The binder, an antibody Fv, covered a broad surface of a Mobiluncus nucleotidyltransferase: the N-terminal loop, one helical face, a patch of acidic and hydrophobic strand residues, and a second helix beyond it.

Target: MQERLLRPLQEKPRETLKRNLDKVRAFLDCAHVTHPRVFGSVAQGEDRVDSDIDFLVVLPEGIGLMGKNRIREGLEDILGVPVDVVSDTPFTAGALDQARSEAVELGRIA

Starting design: VH: EVQLVESGGGLIQPGGSLRLSCAASGLTIGIYAMHWVRQAPGKGLEWVSVLDQEGNSYYADSVKGRFTISRNNSKNTLYLQMNSLRAEDTAIYYCARLKATRLDSWGQGTLVTVSS VL: DIQMTQSPSSVSASVGDRVTITCRASQGISYYLAWYQQKPGKAPQLLIYAASRRHSGVPPRFSGSGSGTDFTLTITSLQPEDFASYYCQQSFQYVPLTFGGGTKVEIK

At the start, the heavy chain lay mainly over the strands and second helix, while the light chain spanned the N-terminal loop and helical face. All structures and binding changes were computed, not measured, and reflect how a prediction model rated each variant's interface. Residues are numbered sequentially along each chain.

## Mutant 1: heavy-chain Gly30

Isoleucine in place of heavy-chain Gly30, in CDR-H1, was a predicted downgrade to binding. Glycine had only grazed target Ala95, whereas isoleucine packed against it and Thr92. However, neighbouring heavy-chain Ile31 lost its hold on Ala95, suggesting that the added bulk displaced existing packing.

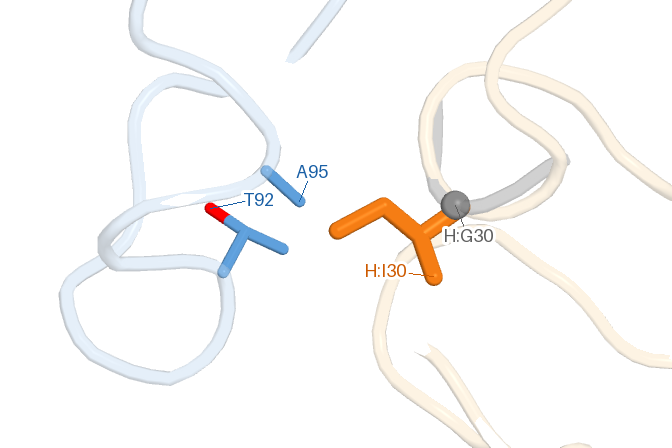
Isoleucine in place of heavy-chain Gly30 beside target Thr92 and Ala95, with the old side chain gray, the new one orange and target residues blue. These views use one predicted model apiece and draw its polar contacts as dashes; the text goes by what most predictions agree on, which may be fewer bonds.

## Mutant 2: light-chain Tyr49 and Gln93

With histidine in place of light-chain Tyr49 and tyrosine in place of light-chain Gln93, the binder was a weaker predicted hit than the current lead. Framework position 49 remained marginal, losing a faint contact with target Asp50, while the new CDR-L3 tyrosine reached target Met66. Light-chain Arg53 traded target Leu9 for Pro82. That shift may have been costly, but neither swap was tested alone.

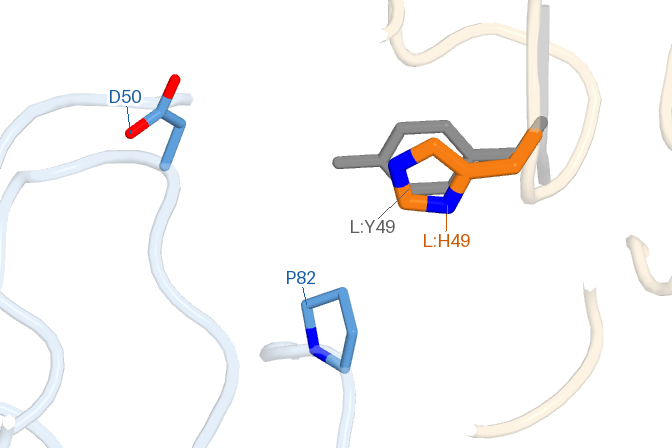
Histidine in place of light-chain Tyr49, with target Asp50 and Pro82.

## Mutant 3: heavy-chain Ala100 and light-chain Tyr31

For the mutant with isoleucine in place of heavy-chain Ala100 and tryptophan in place of light-chain Tyr31, predicted affinity fell. In CDR-H3, isoleucine packed against target Asp52, Arg72, Val83 and Asp84, but alanine's backbone hydrogen bond to Asp84 disappeared, as did the salt bridge from heavy-chain Lys99 to target Asp52. In CDR-L1, tryptophan reached target Pro82 but gave up tyrosine's packing on Arg4 and hydrogen bond to Glu76. Together, the swaps appeared to exchange well-matched polar contacts for less useful bulk.

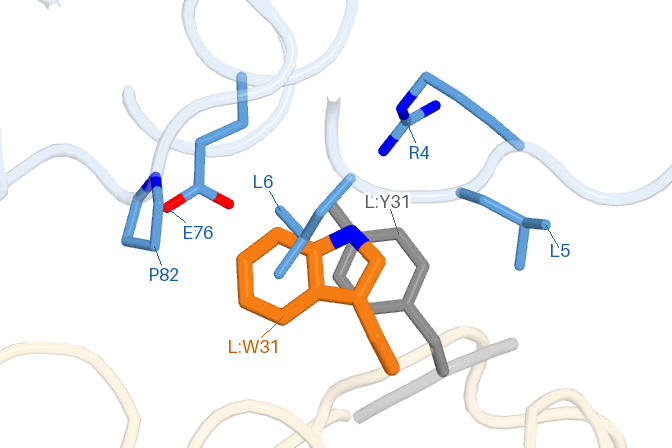
Tryptophan in place of light-chain Tyr31, with target Arg4, Leu5, Leu6, Glu76 and Pro82.

## Mutant 4: light-chain Arg53

Lysine in place of light-chain Arg53, in CDR-L2, made for a far worse predicted binder. Arginine had lain against target Leu6 and Leu9 and hydrogen-bonded to the backbone of Arg7. The mutant could not be placed reliably on the target. Since lysine kept the charge, arginine's reach and flat, hydrogen-bonding guanidinium group probably mattered.

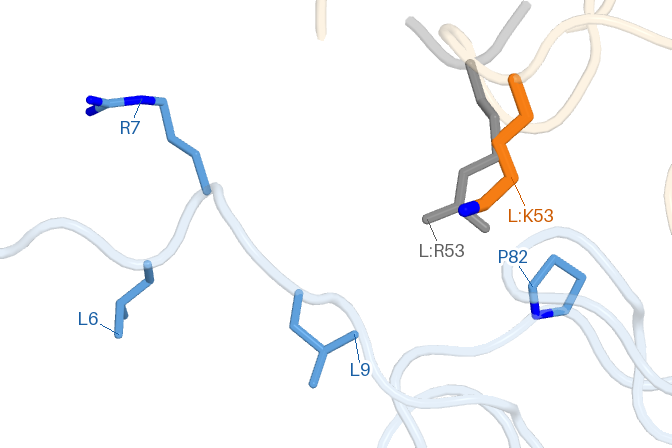
Lysine in place of light-chain Arg53, with target Leu6, Arg7, Leu9 and Pro82.

## Mutant 5: light-chain Ser30

Tyrosine in place of light-chain Ser30 was a predicted upgrade, and this mutant became the current lead. Serine had merely brushed target Arg4. The ring packed against Met1, Gln2 and Arg4, and light-chain Tyr32 also settled against Arg4. An aromatic face suits methionine and arginine side chains, and here it probably filled unused space beside CDR-L1.

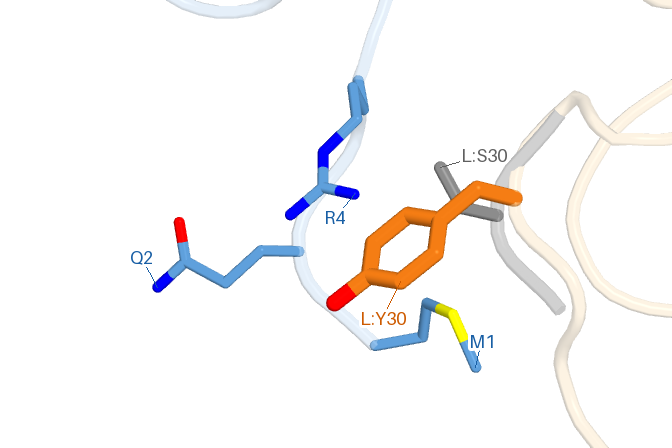
Tyrosine in place of light-chain Ser30, with target Met1, Gln2 and Arg4.

## Mutant 6: light-chain Arg53

The binder with tyrosine in place of light-chain Arg53 was a much weaker predicted hit than the current lead. Its position on the target was too uncertain to assign contacts. Like lysine, tyrosine apparently could not reproduce arginine's combination of packing along target Leu6 and Leu9 and bonding to the Arg7 backbone.

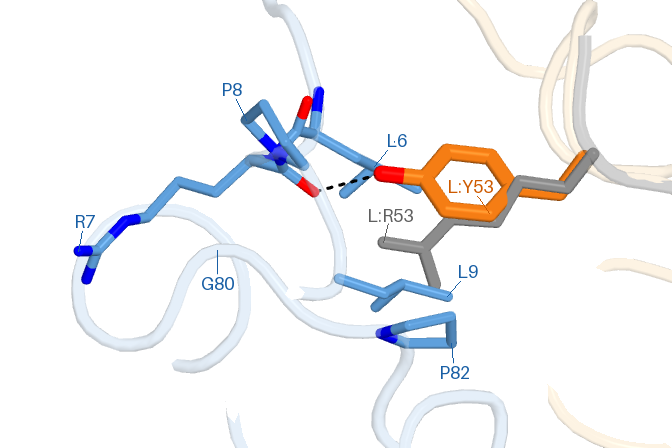
Tyrosine in place of light-chain Arg53, with target Leu6, Arg7, Pro8 and Leu9.

## Mutant 7: heavy-chain Ala100

With proline in place of heavy-chain Ala100, predicted affinity fell sharply. Proline packed against target Arg72 and Asp84, but the backbone hydrogen bond to Asp84 vanished. Proline has no amide hydrogen to donate, and the earlier isoleucine mutant had also lost this bond, suggesting that a close backbone approach mattered more than side-chain packing.

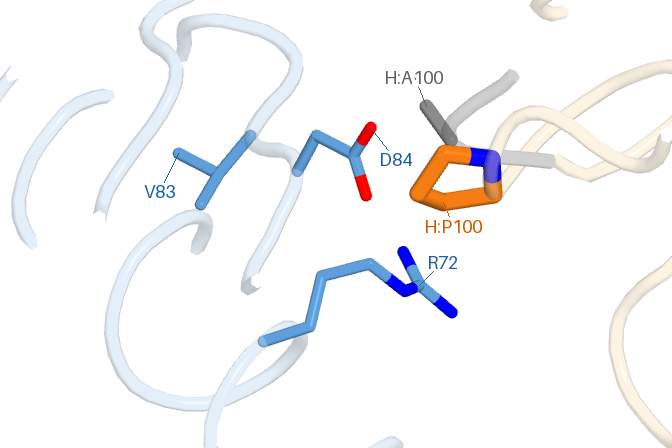
Proline in place of heavy-chain Ala100, with target Arg72, Val83 and Asp84.

## Mutant 8: light-chain Tyr32

Histidine in place of light-chain Tyr32 left predicted binding about unchanged, and the current lead was kept. Tyrosine had packed against target Arg4 and hydrogen-bonded to it and Glu76, while the shorter histidine only skimmed Arg72, Glu73 and Glu76. The contacts did not explain why this loss cost so little.

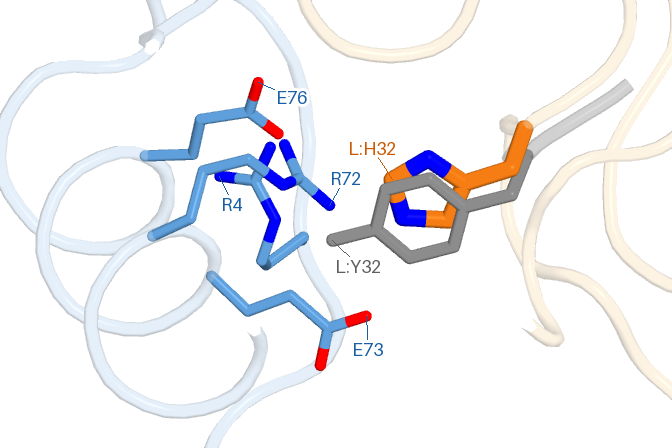
Histidine in place of light-chain Tyr32, with target Arg4, Arg72, Glu73 and Glu76.

## Mutant 9: heavy-chain Gln53

Asparagine in place of heavy-chain Gln53, in CDR-H2, was a predicted upgrade and was carried forward. The shorter amide kept glutamine's hydrogen bonds to target Lys68 and the Ser87 backbone, along with its packing on Ser87. Heavy-chain Glu54 gained a hydrogen bond to target Ser87, and heavy-chain Tyr58 bonded to the backbone of target Leu65. Removing a methylene may have let the loop sit closer.

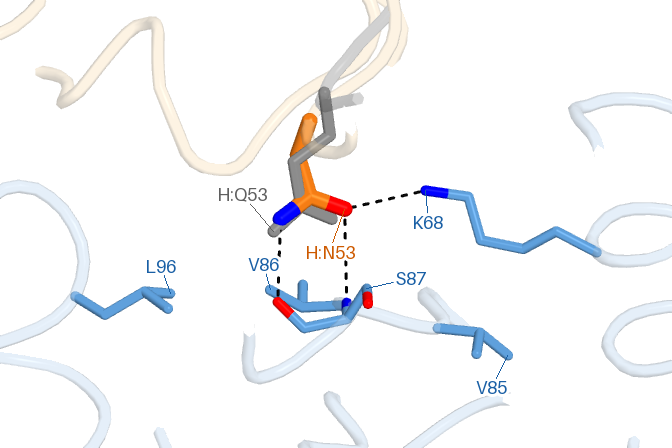
Asparagine in place of heavy-chain Gln53, with target Lys68, Val86 and Ser87.

## Mutant 10: heavy-chain Ile31 and light-chain Tyr32

Carrying tyrosine in place of heavy-chain Ile31 and asparagine in place of light-chain Tyr32, the binder was a far weaker predicted hit than the current lead. Isoleucine had fitted a hydrophobic patch of target Phe39, Val86 and Leu96. Tyrosine lost Val86 and extended to Ala99, bonding to its backbone. Asparagine dropped the hydrogen bonds to target Arg4 and Glu76, and heavy-chain Thr101 left target Arg72. Because histidine had been tolerated at light-chain position 32, a poor fit in the hydrophobic patch was a plausible but unisolated cause.

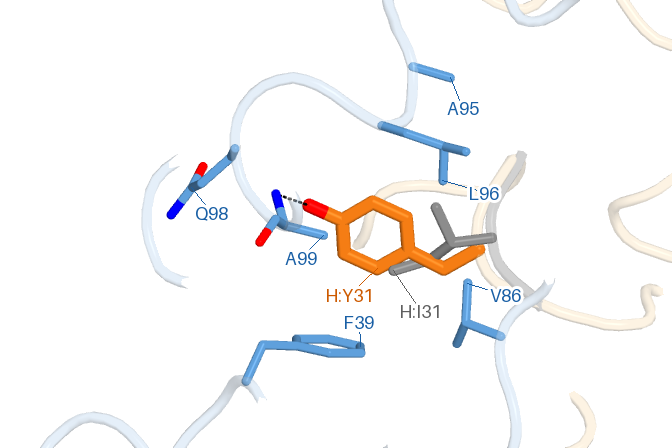
Tyrosine in place of heavy-chain Ile31, with target Phe39, Val86, Leu96 and Ala99.

## Mutant 11: heavy-chain Leu98 and Thr101

With valine in place of heavy-chain Leu98 and isoleucine in place of heavy-chain Thr101, predicted affinity stayed level, and neither CDR-H3 swap was kept. Valine lost leucine's faint contact with target Asp84, and isoleucine packed on target Arg72 as threonine had. Heavy-chain Ala100 gained target Pro82, while light-chain hydrogen bonds to target Glu76 and Asn69 lapsed. Neither swapped side chain found a new partner, consistent with the lack of gain.

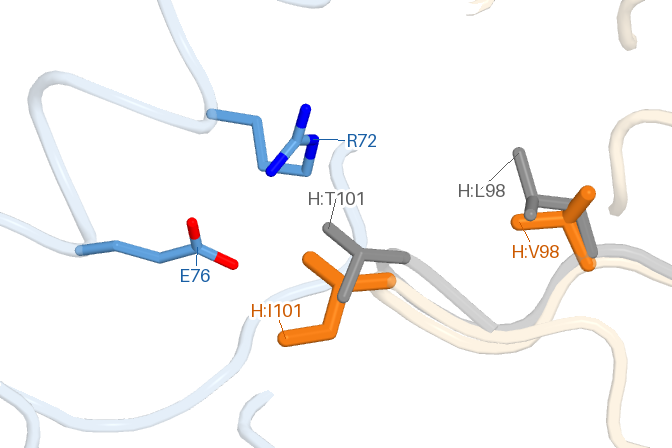
Isoleucine in place of heavy-chain Thr101 and valine in place of heavy-chain Leu98, with target Arg72 and Glu76.

## Mutant 12: heavy-chain Thr28

Isoleucine in place of heavy-chain Thr28 made for an essentially unchanged predicted binder and was not adopted. Both branched side chains packed against target Ala95, whose methyl group probably offered little further surface to bury.

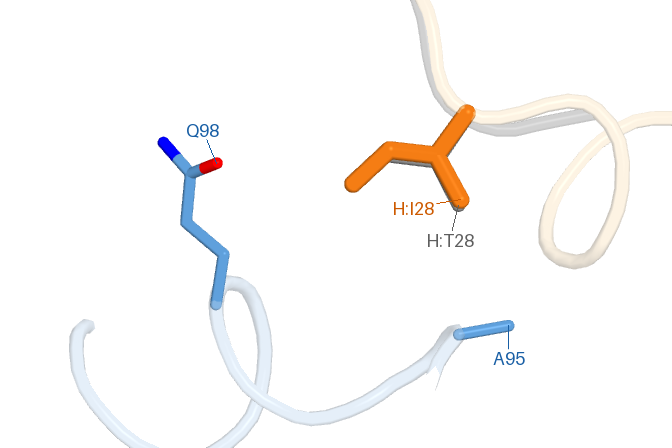
Isoleucine in place of heavy-chain Thr28, with target Ala95 and Gln98.

## Mutant 13: heavy-chain Ala100 and light-chain Arg53

Isoleucine in place of heavy-chain Ala100, combined with proline in place of light-chain Arg53, was a severe predicted downgrade. No dependable binding arrangement emerged. The swaps disturbed the residues that had bonded to target Asp84 and the Arg7 backbone. Their effects could not be separated, although the other replacements of light-chain Arg53 had each left the complex similarly uncertain.

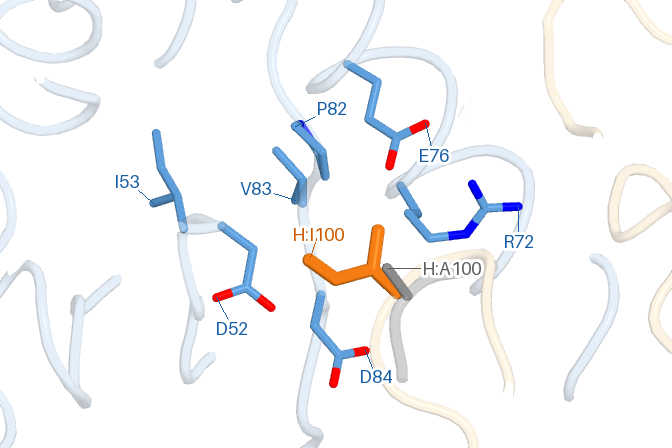
Isoleucine in place of heavy-chain Ala100, with target Asp52, Arg72, Val83 and Asp84.

## Mutant 14: heavy-chain Glu54

The binder with tryptophan in place of heavy-chain Glu54 was a predicted hit comparable to the current lead, which was retained. Glutamate had contacted target Ser87 and Thr89, whereas the indole lay against Leu59, Ile63, Gly64, Leu65 and Lys68. Heavy-chain Ala33 and Asp52 also gained target Leu65. However, heavy-chain Ile31 lost target Phe39 and Val86, and heavy-chain Asn53 lost its bond to target Lys68, so gains and losses probably cancelled.

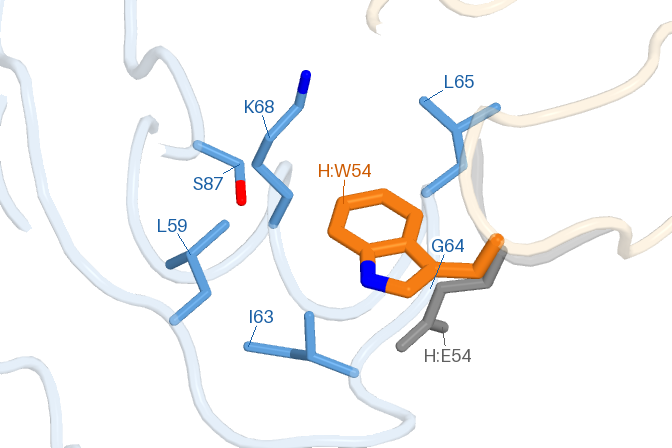
Tryptophan in place of heavy-chain Glu54, with the old binder laid onto the new pose near target Leu59, Ile63, Leu65, Lys68 and Ser87.

## Mutant 15: heavy-chain Glu54 and light-chain Tyr94

For the mutant with aspartate in place of heavy-chain Glu54 and proline in place of light-chain Tyr94, predicted affinity rose, and both swaps were kept. Aspartate lost glutamate's hydrogen bond to target Ser87 and made only glancing contacts. In CDR-L3, proline gave up hydrogen bonds to target Asn69 and Arg72 but still packed on Leu65 and Asn69 and added Met66. Heavy-chain Asp52 gained packing on target Leu65, and light-chain Tyr31 on target Glu76. The smaller residues may have allowed a closer fit against the helix, though neither could be credited alone.

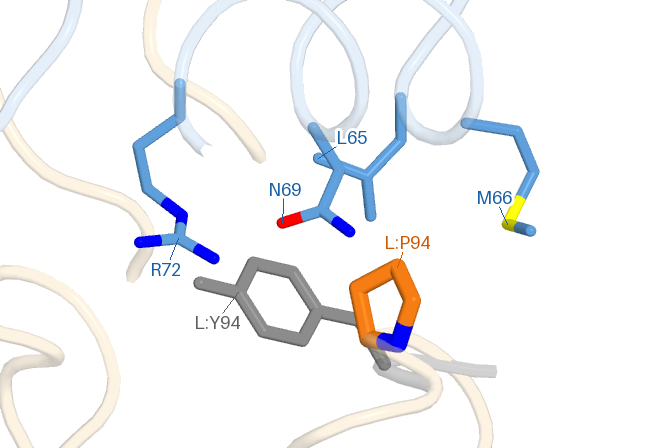
Proline in place of light-chain Tyr94, with target Leu65, Met66, Asn69 and Arg72.

## The final design

The best design overall combined light-chain Tyr30 and Pro94 with heavy-chain Asn53 and Asp54. It was predicted to bind far better than the starting design, with a confidently modelled interface.

Final design: VH: EVQLVESGGGLIQPGGSLRLSCAASGLTIGIYAMHWVRQAPGKGLEWVSVLDNDGNSYYADSVKGRFTISRNNSKNTLYLQMNSLRAEDTAIYYCARLKATRLDSWGQGTLVTVSS VL: DIQMTQSPSSVSASVGDRVTITCRASQGIYYYLAWYQQKPGKAPQLLIYAASRRHSGVPPRFSGSGSGTDFTLTITSLQPEDFASYYCQQSFQPVPLTFGGGTKVEIK

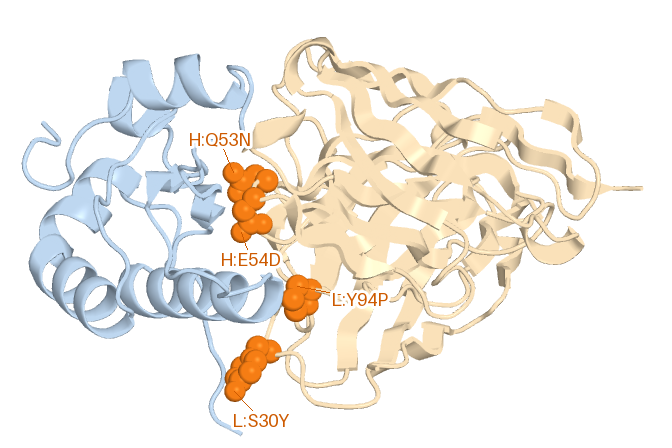
The final complex, with the target pale blue, the binder pale orange and side chains that differ from the start as orange spheres.

At the target's N-terminal loop, the predictions favored arginine at light-chain position 53, lying along Leu6 and Leu9 and bonding to the Arg7 backbone. They also favored tyrosine at light-chain position 30, against target Met1 and Arg4, with light-chain Tyr31 linking that loop to target Glu76.

At the acidic patch, the favored designs kept a small residue at heavy-chain position 100, bonding through its backbone to target Asp84. Basic heavy-chain Lys99 and Arg102 paired with the target's Asp52, Asp54 and Asp84. Compact side chains suited the remaining surface: heavy-chain Ile31 on target Phe39, Val86 and Leu96, heavy-chain Asn53 between target Lys68 and Ser87, and light-chain Pro94, accompanied by heavy-chain Asp54, on target Leu65 and Met66.

The predictions argued against replacing light-chain Arg53, even with lysine, and against enlarging heavy-chain positions 30 and 100 or, less certainly, 31. Added bulk was favored where it extended the interface while preserving the packing and backbone hydrogen bonds already there.